Side-chain edits in an antibody Fv against a nodulation protein

The target was a nodulation protein from Hyphomicrobiales.

Target sequence: MDRGILAAIRLLPNHKKSIQELILRNGDFRTLCTDLVEAEAALERWENSKSPNKEAHCAEYRLIIIGLEAEIRQTFHDK

Starting Fv: VH: QITLKESGPTLVKPTQTLTLTCTVSGFSVAYYAVHWIRQPPGKALEWLGVISAIGDTSYNAAFMSRLTITKDNSKNQVVLTMNNMDPVDTATYYCARTRGAKLFLEYWGQGTLVTVSS VL: DIQMTQSPSSLSASVGDRVTITCKASQDISNNLAWYQQKPGKAPKLLIYDASRRFTGVPDRFSGSGYGTDFTFTISSLQPEDIATYFCQQTLEYPLTFGQGTKLEIK

Computed backbone of the complex, before any changes:
């Protein structure tokens, strides 16, 4: 299963079929979903890191994720 | 609709400090990194620096002694300050946004030409 | 710093021609490459990201390929409105660096 589809379903749980259709026909929506997956993975890697820069990187990725989630919701409702 | 717009003076004298403001709409600078890029007339684009969502900055080493990038999340504005301007700094200045953690610049302002001359 | 070298620096072609522009990175950047179009007096517009993916609203005639250090941008059938400067950017790391551009003219 496409990780971008799964991420979008988490945000918009009652819209699975519409999400699958939109990802196929809208490259911007697909890229947003992929970017969210990548940001979540990066956050997880930093959360498990022993780097002294851990806290700053985690904080940045949490903000990035909020922005991507908002943009995904907006793009879905506009389309 | 996502937009960015640069504003500030278009004529600056040598040695003066340039201050440009990027005002954005359709997203919050609290959640996205904003970059400054310039383009001297007829020349290549030069990346100046970035301010991240949390407010951390990174600058091009060639300019870092003269650059400061700040932001005000409540006003949705990012400010570029560049000291000691010289005629070679004449360029069109752009602000631009990346998507997520990616480093491609998906939305650009229209740009503002800054001329540095006596 | 990663240096981006673009060729050719200028190109003249006829409407309907296939146009190819290349970009070389000074080190391996995987697929971390973007292509931009800049029309005279206008801001750059993103066309291609991740080496081969078209940004939303970009016509099918624009495409990109490559991986590692060597990248190609193609316009399959040149249109009059494609007069512009095209340039690449590595998207891997700071400082962001750009190719010097390819000025495309008709005829």
């Amino acid at each position: 299963m496409d990780r971008g589809i799964l991420a979008a379903i988490r945000l918009l749980p009652n819209h699975k079929k519409s999400i699958q259709e939109l990802i196929l026909r809208n490259g911007d929506f697909r890229t947003l979903c992929t970017d969210l997956v990548e940001a979540e993975a990066a956050l997880e890697r930093w959360e498990n890191s022993k780097s002294p820069n851990k806290e700053a990187h985690c904080a940045e990725y949490r903000l990035i994720i909020i922005g991507l989630e908002a943009e995904i919701r907006q793009t879905f409702h506009d389309k | 609709q996502i937009t960015l717009k640069e504003s500030g003076p278009t004529l600056v004298k040598p040695t003066q400090t340039l201050t440009l403001t990027c005002t954005v709409s359709g997203f919050s600078v609290a959640y996205y990194a904003v970059h400054w890029i310039r383009q001297p007339p007829g020349k290549a684009l030069e990346w100046l620096g970035v301010i991240s969502a949390i407010g951390d900055t990174s600058y091009n080493a060639a300019f870092m002694s003269r650059l400061t990038i700040t932001k005000d999340n409540s006003k949705n504005q990012v400010v570029l300050t560049m000291n000691n301007m010289d005629p070679v700094d004449t360029a069109t200045y752009y602000c631009a946004r990346t998507r997520g953690a990616k480093l491609f610049l998906e939305y650009w302002g229209q740009g503002t030409l800054v001329t540095v001359s006596s | 710093d990663i240096q981006m070298t673009q060729s050719p620096s200028s190109l003249s072609a006829s409407v309907g021609d296939r146009v190819t522009i290349t970009c070389k990175a000074s080190q391996d950047i995987s697929n971390n490459l973007a292509w931009y179009q800049q029309k005279p007096g206008k801001a750059p517009k993103l066309l291609i990201y991740d080496a081969s993916r078209r940004f939303t609203g970009v016509p099918d005639r624009f495409s990109g390929s490559g991986y590692g250090t060597d990248f190609t941008f193609t316009i399959s059938s040149l249109q009059p409105e494609d007069i512009a400067t095209y340039f690449c950017q590595q998207t891997l790391e700071y400082p962001l660096t750009f190719g010097q551009g390819t000025k495309l003219e008709i005829k």

All structures and binding changes described here were predicted by computer, and none was measured.

The first step combined heavy-chain p.Tyr32Leu, p.Ala53Gly and p.Ile54Val (numbered sequentially along each chain). Tyr32 had hydrogen-bonded to target Glu71 and the Gly67 backbone. Ala53 and Ile54 had bonded through their backbones to target Glu60 and rested on Leu63. In silico, affinity fell far below that of the parent sequence, meaning the best design so far, which was retained. No reliable pose emerged. Losing the tyrosine hydroxyl and trimming nonpolar surface may both have contributed.

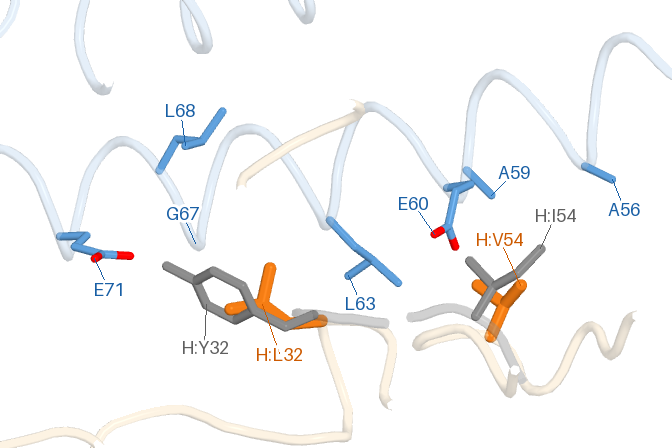
Heavy-chain p.Ile54Val and p.Tyr32Leu overlaid on the parent pose near target Glu60, Leu63 and Glu71, with old side chains gray, new ones orange and target residues blue. These views use one predicted model apiece and draw its polar contacts as dashes; some don't hold up in repeat predictions, and the text doesn't count them.

Heavy-chain p.Gly100Phe replaced a glycine that had grazed target Ile64 and Leu68. The call on predicted binding was far worse. The variant could not be placed with confidence, perhaps because a ring did not fit where the loop approached the target's helices.

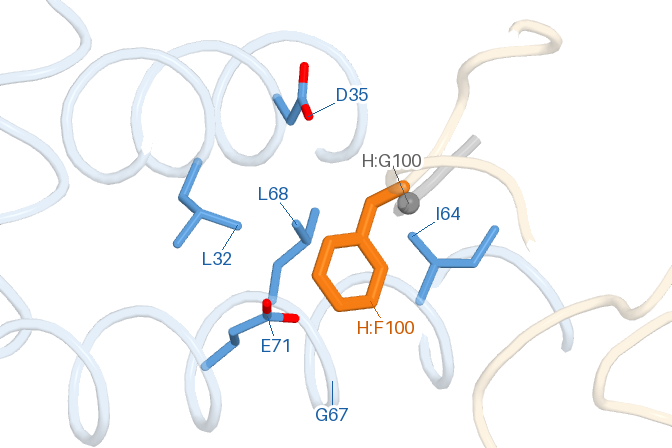
Heavy-chain p.Gly100Phe with target Leu32, Ile64 and Leu68.

Heavy-chain p.Ser52Tyr, p.Arg97Tyr and p.Arg99Asn came next. Ser52 had hydrogen-bonded to target Glu60, while Arg97 and Arg99 had formed salt bridges with target Glu71 and Asp28, respectively. As modelled, the variant looked like a much poorer binder than the parent sequence. Its pose was uncertain, but removing two positive charges opposite an acidic surface was a plausible cause.

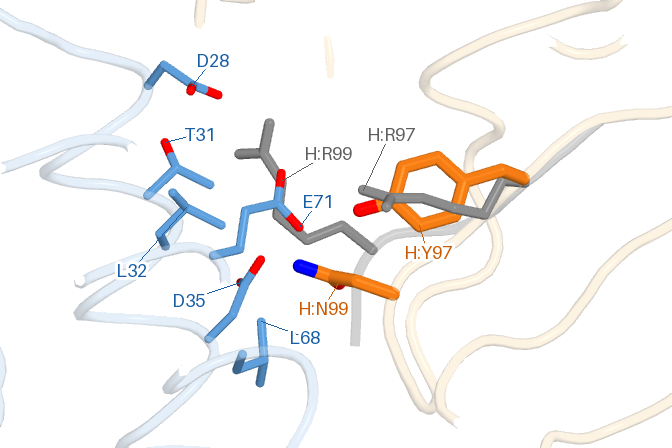
Heavy-chain p.Arg99Asn and p.Arg97Tyr overlaid on the parent pose near target Asp28, Asp35 and Glu71.

The fourth step joined heavy-chain p.Ala53Pro, p.Ser58Asp and p.Ala101Leu. Ala53 had contacted target Glu60 and Leu63, Ala101 had touched target Tyr61, and Ser58 had no steady partner. The model's output was improved binding, and the variant became the parent sequence. Pro53 exchanged the backbone hydrogen bond for packing against target Glu60 and kept Leu63. Leu101 stayed on target Tyr61, and Asp58 made no lasting contact. Elsewhere, light-chain Phe55 met target Asp28, and heavy-chain Asp56 approached the like-charged target Glu60. A stiffer loop or more buried nonpolar surface may have helped, but no single edit could be credited.

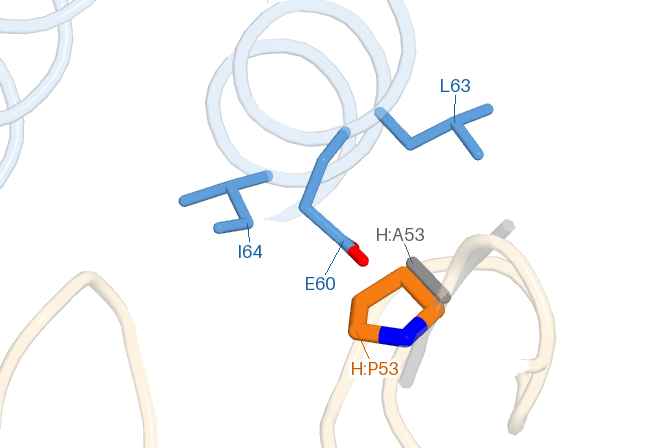
Heavy-chain p.Ala53Pro with target Glu60, Leu63 and Ile64.

Heavy-chain p.Tyr31Trp, p.Pro53His and p.Arg97Lys followed. Tyr31 had covered target Leu63, Ile66 and Gly67, Pro53 had rested on target Glu60 and Leu63, and Arg97 had paired with target Glu71. Predicted binding placed the variant far below the parent sequence. No dependable structure resulted. Larger rings may have crowded the helix, or lysine may have reached the glutamate poorly.

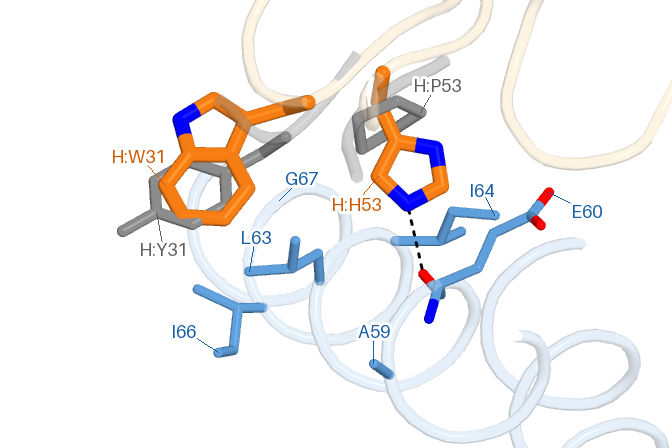
Heavy-chain p.Tyr31Trp and p.Pro53His with target Glu60, Leu63 and Ile66.

Heavy-chain p.Pro53Gly changed only the proline lying against target Glu60 and Leu63. Its computed effect was to reduce binding sharply. The pose was unresolved, but glycine probably sacrificed both packing surface and loop rigidity.

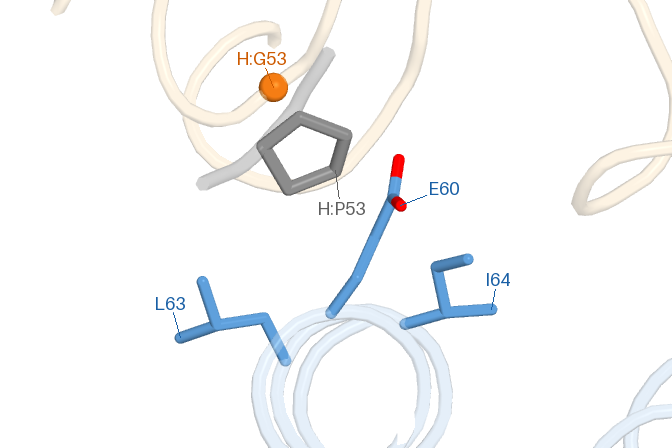
Heavy-chain p.Pro53Gly with target Glu60, Leu63 and Ile64.

Light-chain p.Arg53Ile replaced an arginine that had only brushed target Thr31. In silico, affinity improved over the parent sequence, and the edit was carried forward. Ile53 settled against target Gly27, and light-chain Thr56 gained a hydrogen bond to target Asp28. Glycine leaves the backbone of a helix exposed, and a compact, branched side chain probably fitted that surface well.

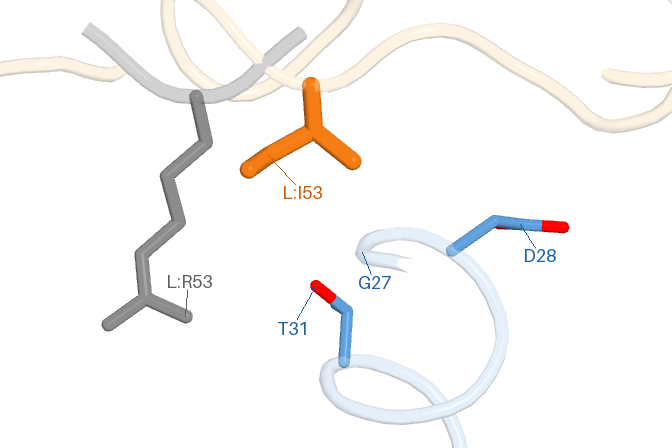
Light-chain p.Arg53Ile with target Gly27, Asp28 and Thr31.

Light-chain p.Thr56Glu altered the threonine hydrogen-bonded to target Asp28. The prediction was no appreciable difference, so the parent sequence stood. Glu56 lost the bond and put a negative charge near the aspartate. These contacts did not explain why it was tolerated.

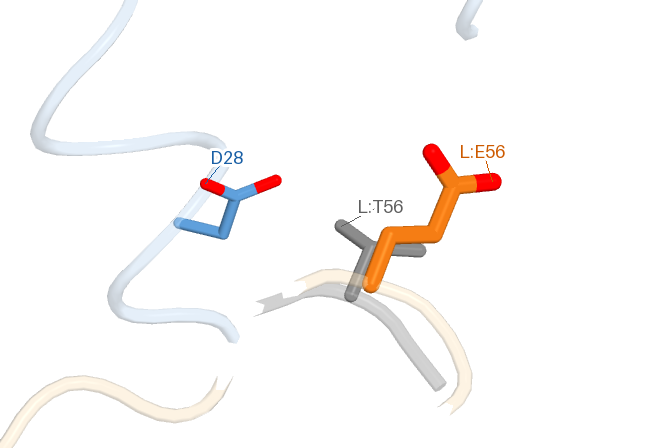
Light-chain p.Thr56Glu with target Asp28.

Light-chain p.Asp50Asn neutralized a residue in marginal contact with target Thr31. The modelled variant looked like neither a better nor a worse binder and was set aside. Asn50 remained peripheral, which probably made its charge unimportant. Heavy-chain Lys102 gained a salt bridge to target Glu38, while light-chain Thr56 lost its bond to target Asp28.

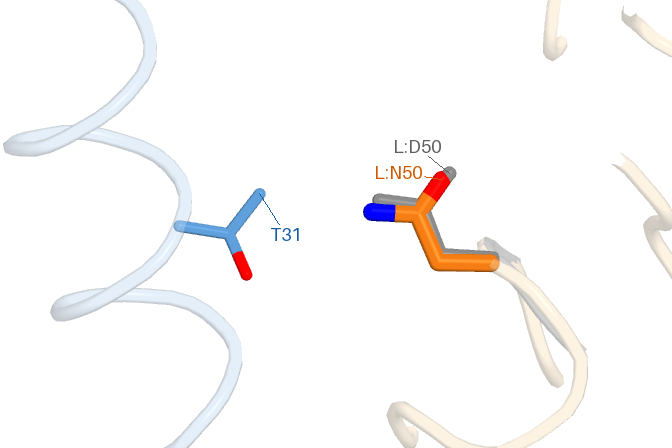
Light-chain p.Asp50Asn with target Thr31.

Light-chain p.Phe55Asn exchanged a ring that had leaned on target Asp28 for an amide. The model reported severely impaired binding. It gave no trustworthy pose, though the ring may have been needed both to cover the target and to support neighboring binder loops.

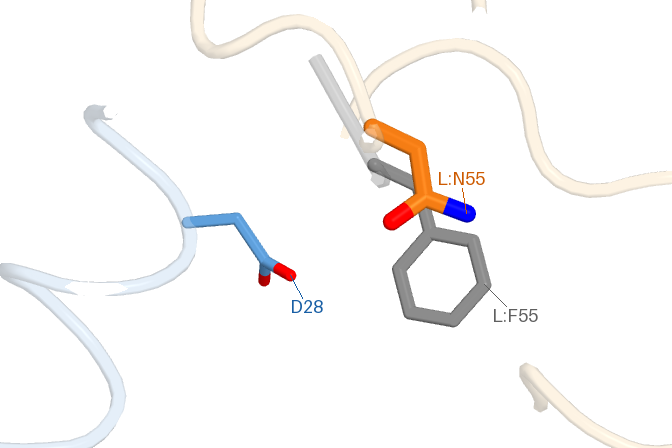
Light-chain p.Phe55Asn overlaid on the parent pose near target Asp28.

Heavy-chain p.Arg97Trp replaced the salt-bridge partner of target Glu71. The calculation put the variant far below the parent sequence. Trp97 found no steady contact, and heavy-chain Arg99 also lost its bridge to target Asp28. Heavy-chain Tyr31 gained packing on target Gly67, and heavy-chain Glu106 moved away from target Glu71, but neither apparently compensated. The bulky, neutral ring seemed to disturb charge pairing beyond its own position.

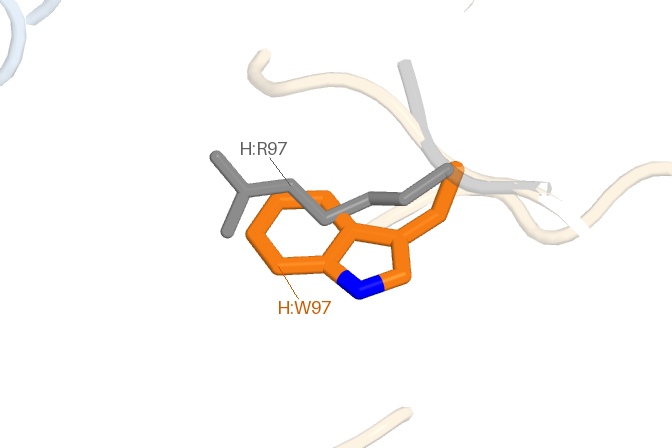
Heavy-chain p.Arg97Trp, with the parent binder overlaid on the new pose and no target residue near enough to draw.

Light-chain p.Arg54Lys kept the charge of a residue that had scarcely reached target Asp28. It did essentially nothing to predicted binding and was not adopted. Light-chain Thr56 gained a backbone hydrogen bond to that aspartate, but Lys54 stayed at the fringe, where a conservative swap presumably mattered little.

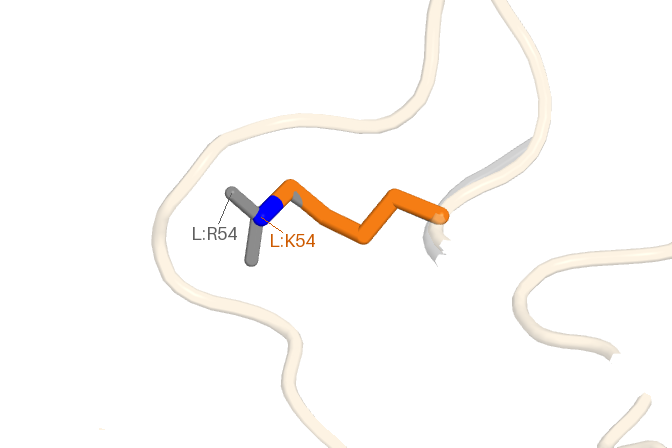
Light-chain p.Arg54Lys, with no target residue near enough to draw.

The next step combined heavy-chain p.Ser52Asn and p.Lys102Phe with light-chain p.Arg54Tyr. Ser52 had hydrogen-bonded to target Glu60, Lys102 had formed a salt bridge with target Asp35, and Arg54 had grazed target Asp28. In silico, affinity declined steeply. Asn52 kept its bond and Tyr54 remained marginal, while Phe102 lay on target Thr31 and Asp35 without a charge to offer. Heavy-chain Pro53 lost its packing on target Glu60, and heavy-chain Ile54 its backbone bond there. Either the missing salt bridge or this loosened loop could have been responsible.

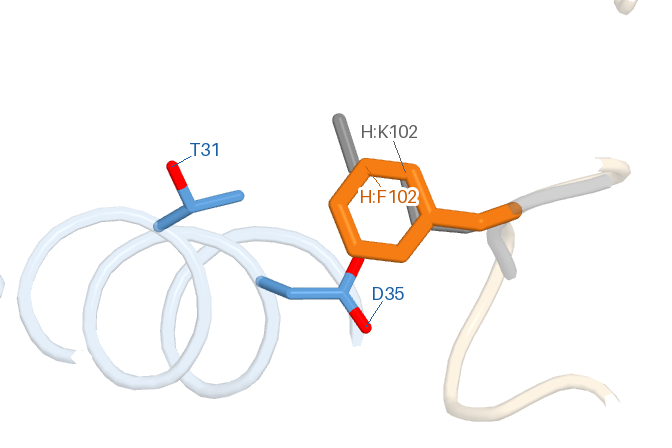
Heavy-chain p.Lys102Phe with target Thr31 and Asp35.

Light-chain p.Ile53Asn replaced the isoleucine seated on target Gly27. The call on computed binding was worse. Asn53 formed a hydrogen bond with target Thr31, which apparently did not repay the lost nonpolar contact, since an amide must give up bonds to water to make one.

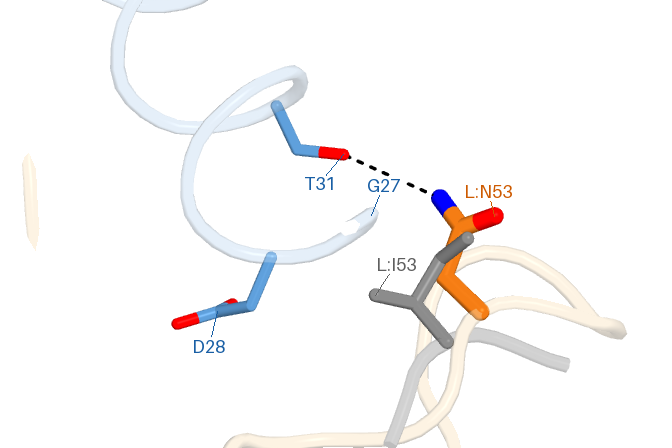
Light-chain p.Ile53Asn with target Gly27, Asp28 and Thr31.

Heavy-chain p.Leu101Tyr was then tried with light-chain p.Ile53Gln and p.Phe55Asn. On the target, Leu101 had touched Ala39 and Tyr61, Ile53 had touched Gly27, and Phe55 had touched Asp28. In the prediction, the variant looked like a far weaker binder than the parent sequence. No convincing pose was found. Because p.Phe55Asn had been very damaging alone, the result said little about the other two edits.

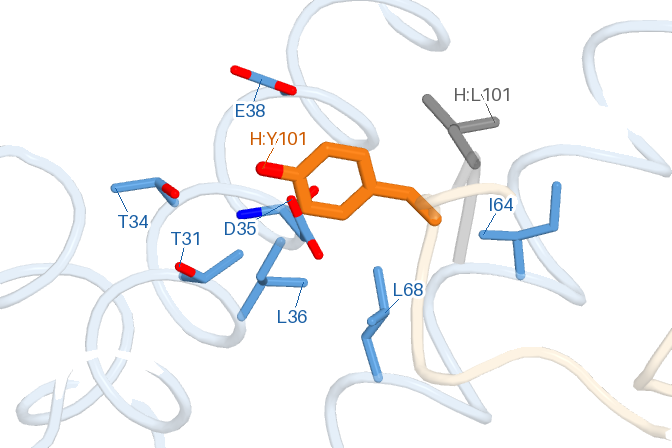
Heavy-chain p.Leu101Tyr overlaid on the parent pose near target Asp35, Glu38 and Ile64.

Light-chain p.Ile53Leu exchanged the side chain on target Gly27 for its isomer. The model's output was impaired binding. Leu53 only skimmed target Gly27 and Thr31, suggesting that hydrophobicity was not enough and that isoleucine's branch close to the backbone supplied the fit.

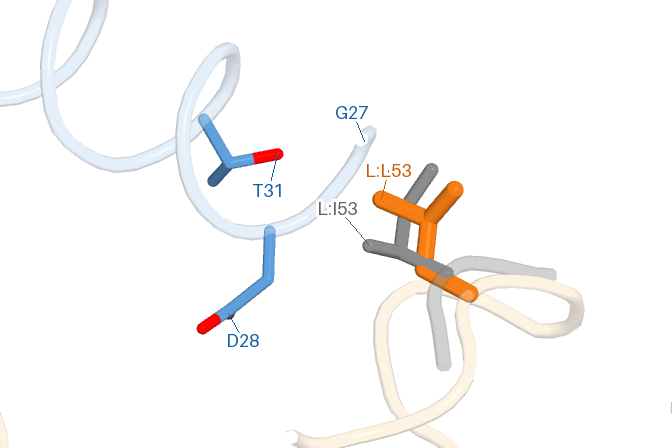
Light-chain p.Ile53Leu with target Gly27, Asp28 and Thr31.

Heavy-chain p.Lys102Arg replaced a lysine that had both lain against target Asp35 and paired with its charge. Predicted binding placed the variant above the parent sequence, and the edit was kept. Arg102 preserved the salt bridge, and light-chain Thr56 gained a backbone hydrogen bond to target Asp28. The flat guanidinium group may have matched the carboxylate better than lysine's amine did.

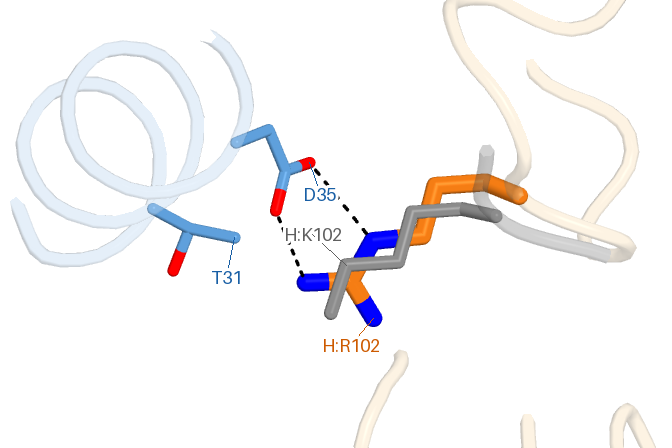
Heavy-chain p.Lys102Arg with target Thr31 and Asp35.

Another step combined heavy-chain p.Pro53Gln, p.Arg99Ser and p.Leu101Ile. Pro53 had rested on target Glu60 and Leu63, Arg99 had paired with target Asp28 and touched Leu32, and Leu101 had covered target Tyr61 and Ile64. The computed effect was a large reduction in binding. Gln53 kept only target Leu63, Ser99 merely grazed target Glu71, and Ile101 lay on target Asp35, Glu38 and Ile64. Heavy-chain Ser52 and Ile54 lost their hydrogen bonds to target Glu60. Several weakened anchors probably shared the blame.

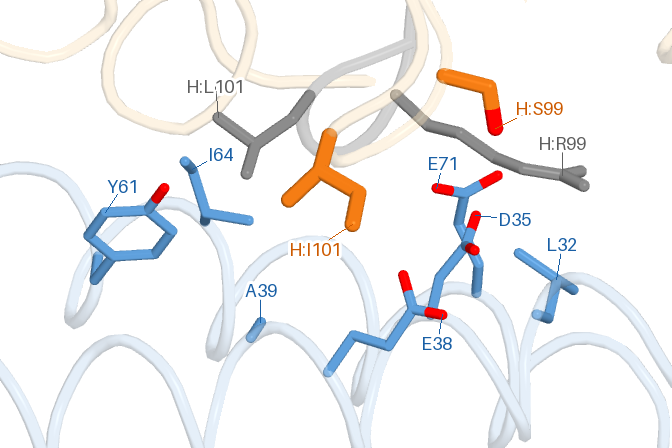
Heavy-chain p.Leu101Ile and p.Arg99Ser with target Leu32, Asp35, Tyr61 and Ile64.

The best design carried heavy-chain p.Ala53Pro, p.Ser58Asp, p.Ala101Leu and p.Lys102Arg with light-chain p.Arg53Ile, and its predicted binding was far better than the starting Fv's.

Final Fv: VH: QITLKESGPTLVKPTQTLTLTCTVSGFSVAYYAVHWIRQPPGKALEWLGVISPIGDTDYNAAFMSRLTITKDNSKNQVVLTMNNMDPVDTATYYCARTRGLRLFLEYWGQGTLVTVSS VL: DIQMTQSPSSLSASVGDRVTITCKASQDISNNLAWYQQKPGKAPKLLIYDASIRFTGVPDRFSGSGYGTDFTFTISSLQPEDIATYFCQQTLEYPLTFGQGTKLEIK

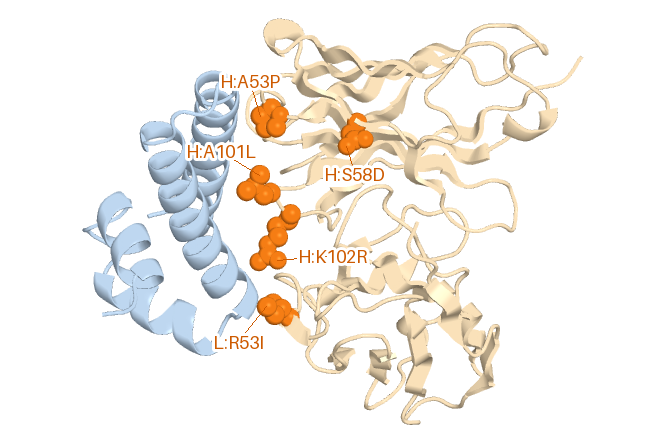
The final complex, with the target pale blue, the binder pale orange and side chains that differ from the start as orange spheres.

The predictions favored a binder that met this target's acidic helices with positive charge: heavy-chain Arg97, Arg99 and Arg102 opposite target Glu71, Asp28 and Asp35, respectively. Heavy-chain Tyr32 added a hydrogen bond to target Glu71, and heavy-chain Ser52 one to target Glu60. The nonpolar patch around target Tyr61, Leu63 and Ile64 was covered by heavy-chain Tyr31, Pro53, Ile54 and Leu101, although of these four only the proline was tested alone. Near target Gly27 and Asp28, the preferred light-chain residues were the branched Ile53 and the aromatic Phe55, while light-chain positions 50, 54 and 56 each tolerated a substitution. The predictions argued against removing the heavy-chain positive charges, putting a bulky ring at heavy-chain Gly100, loosening heavy-chain position 53 with glycine, or trading close light-chain packing for a polar amide.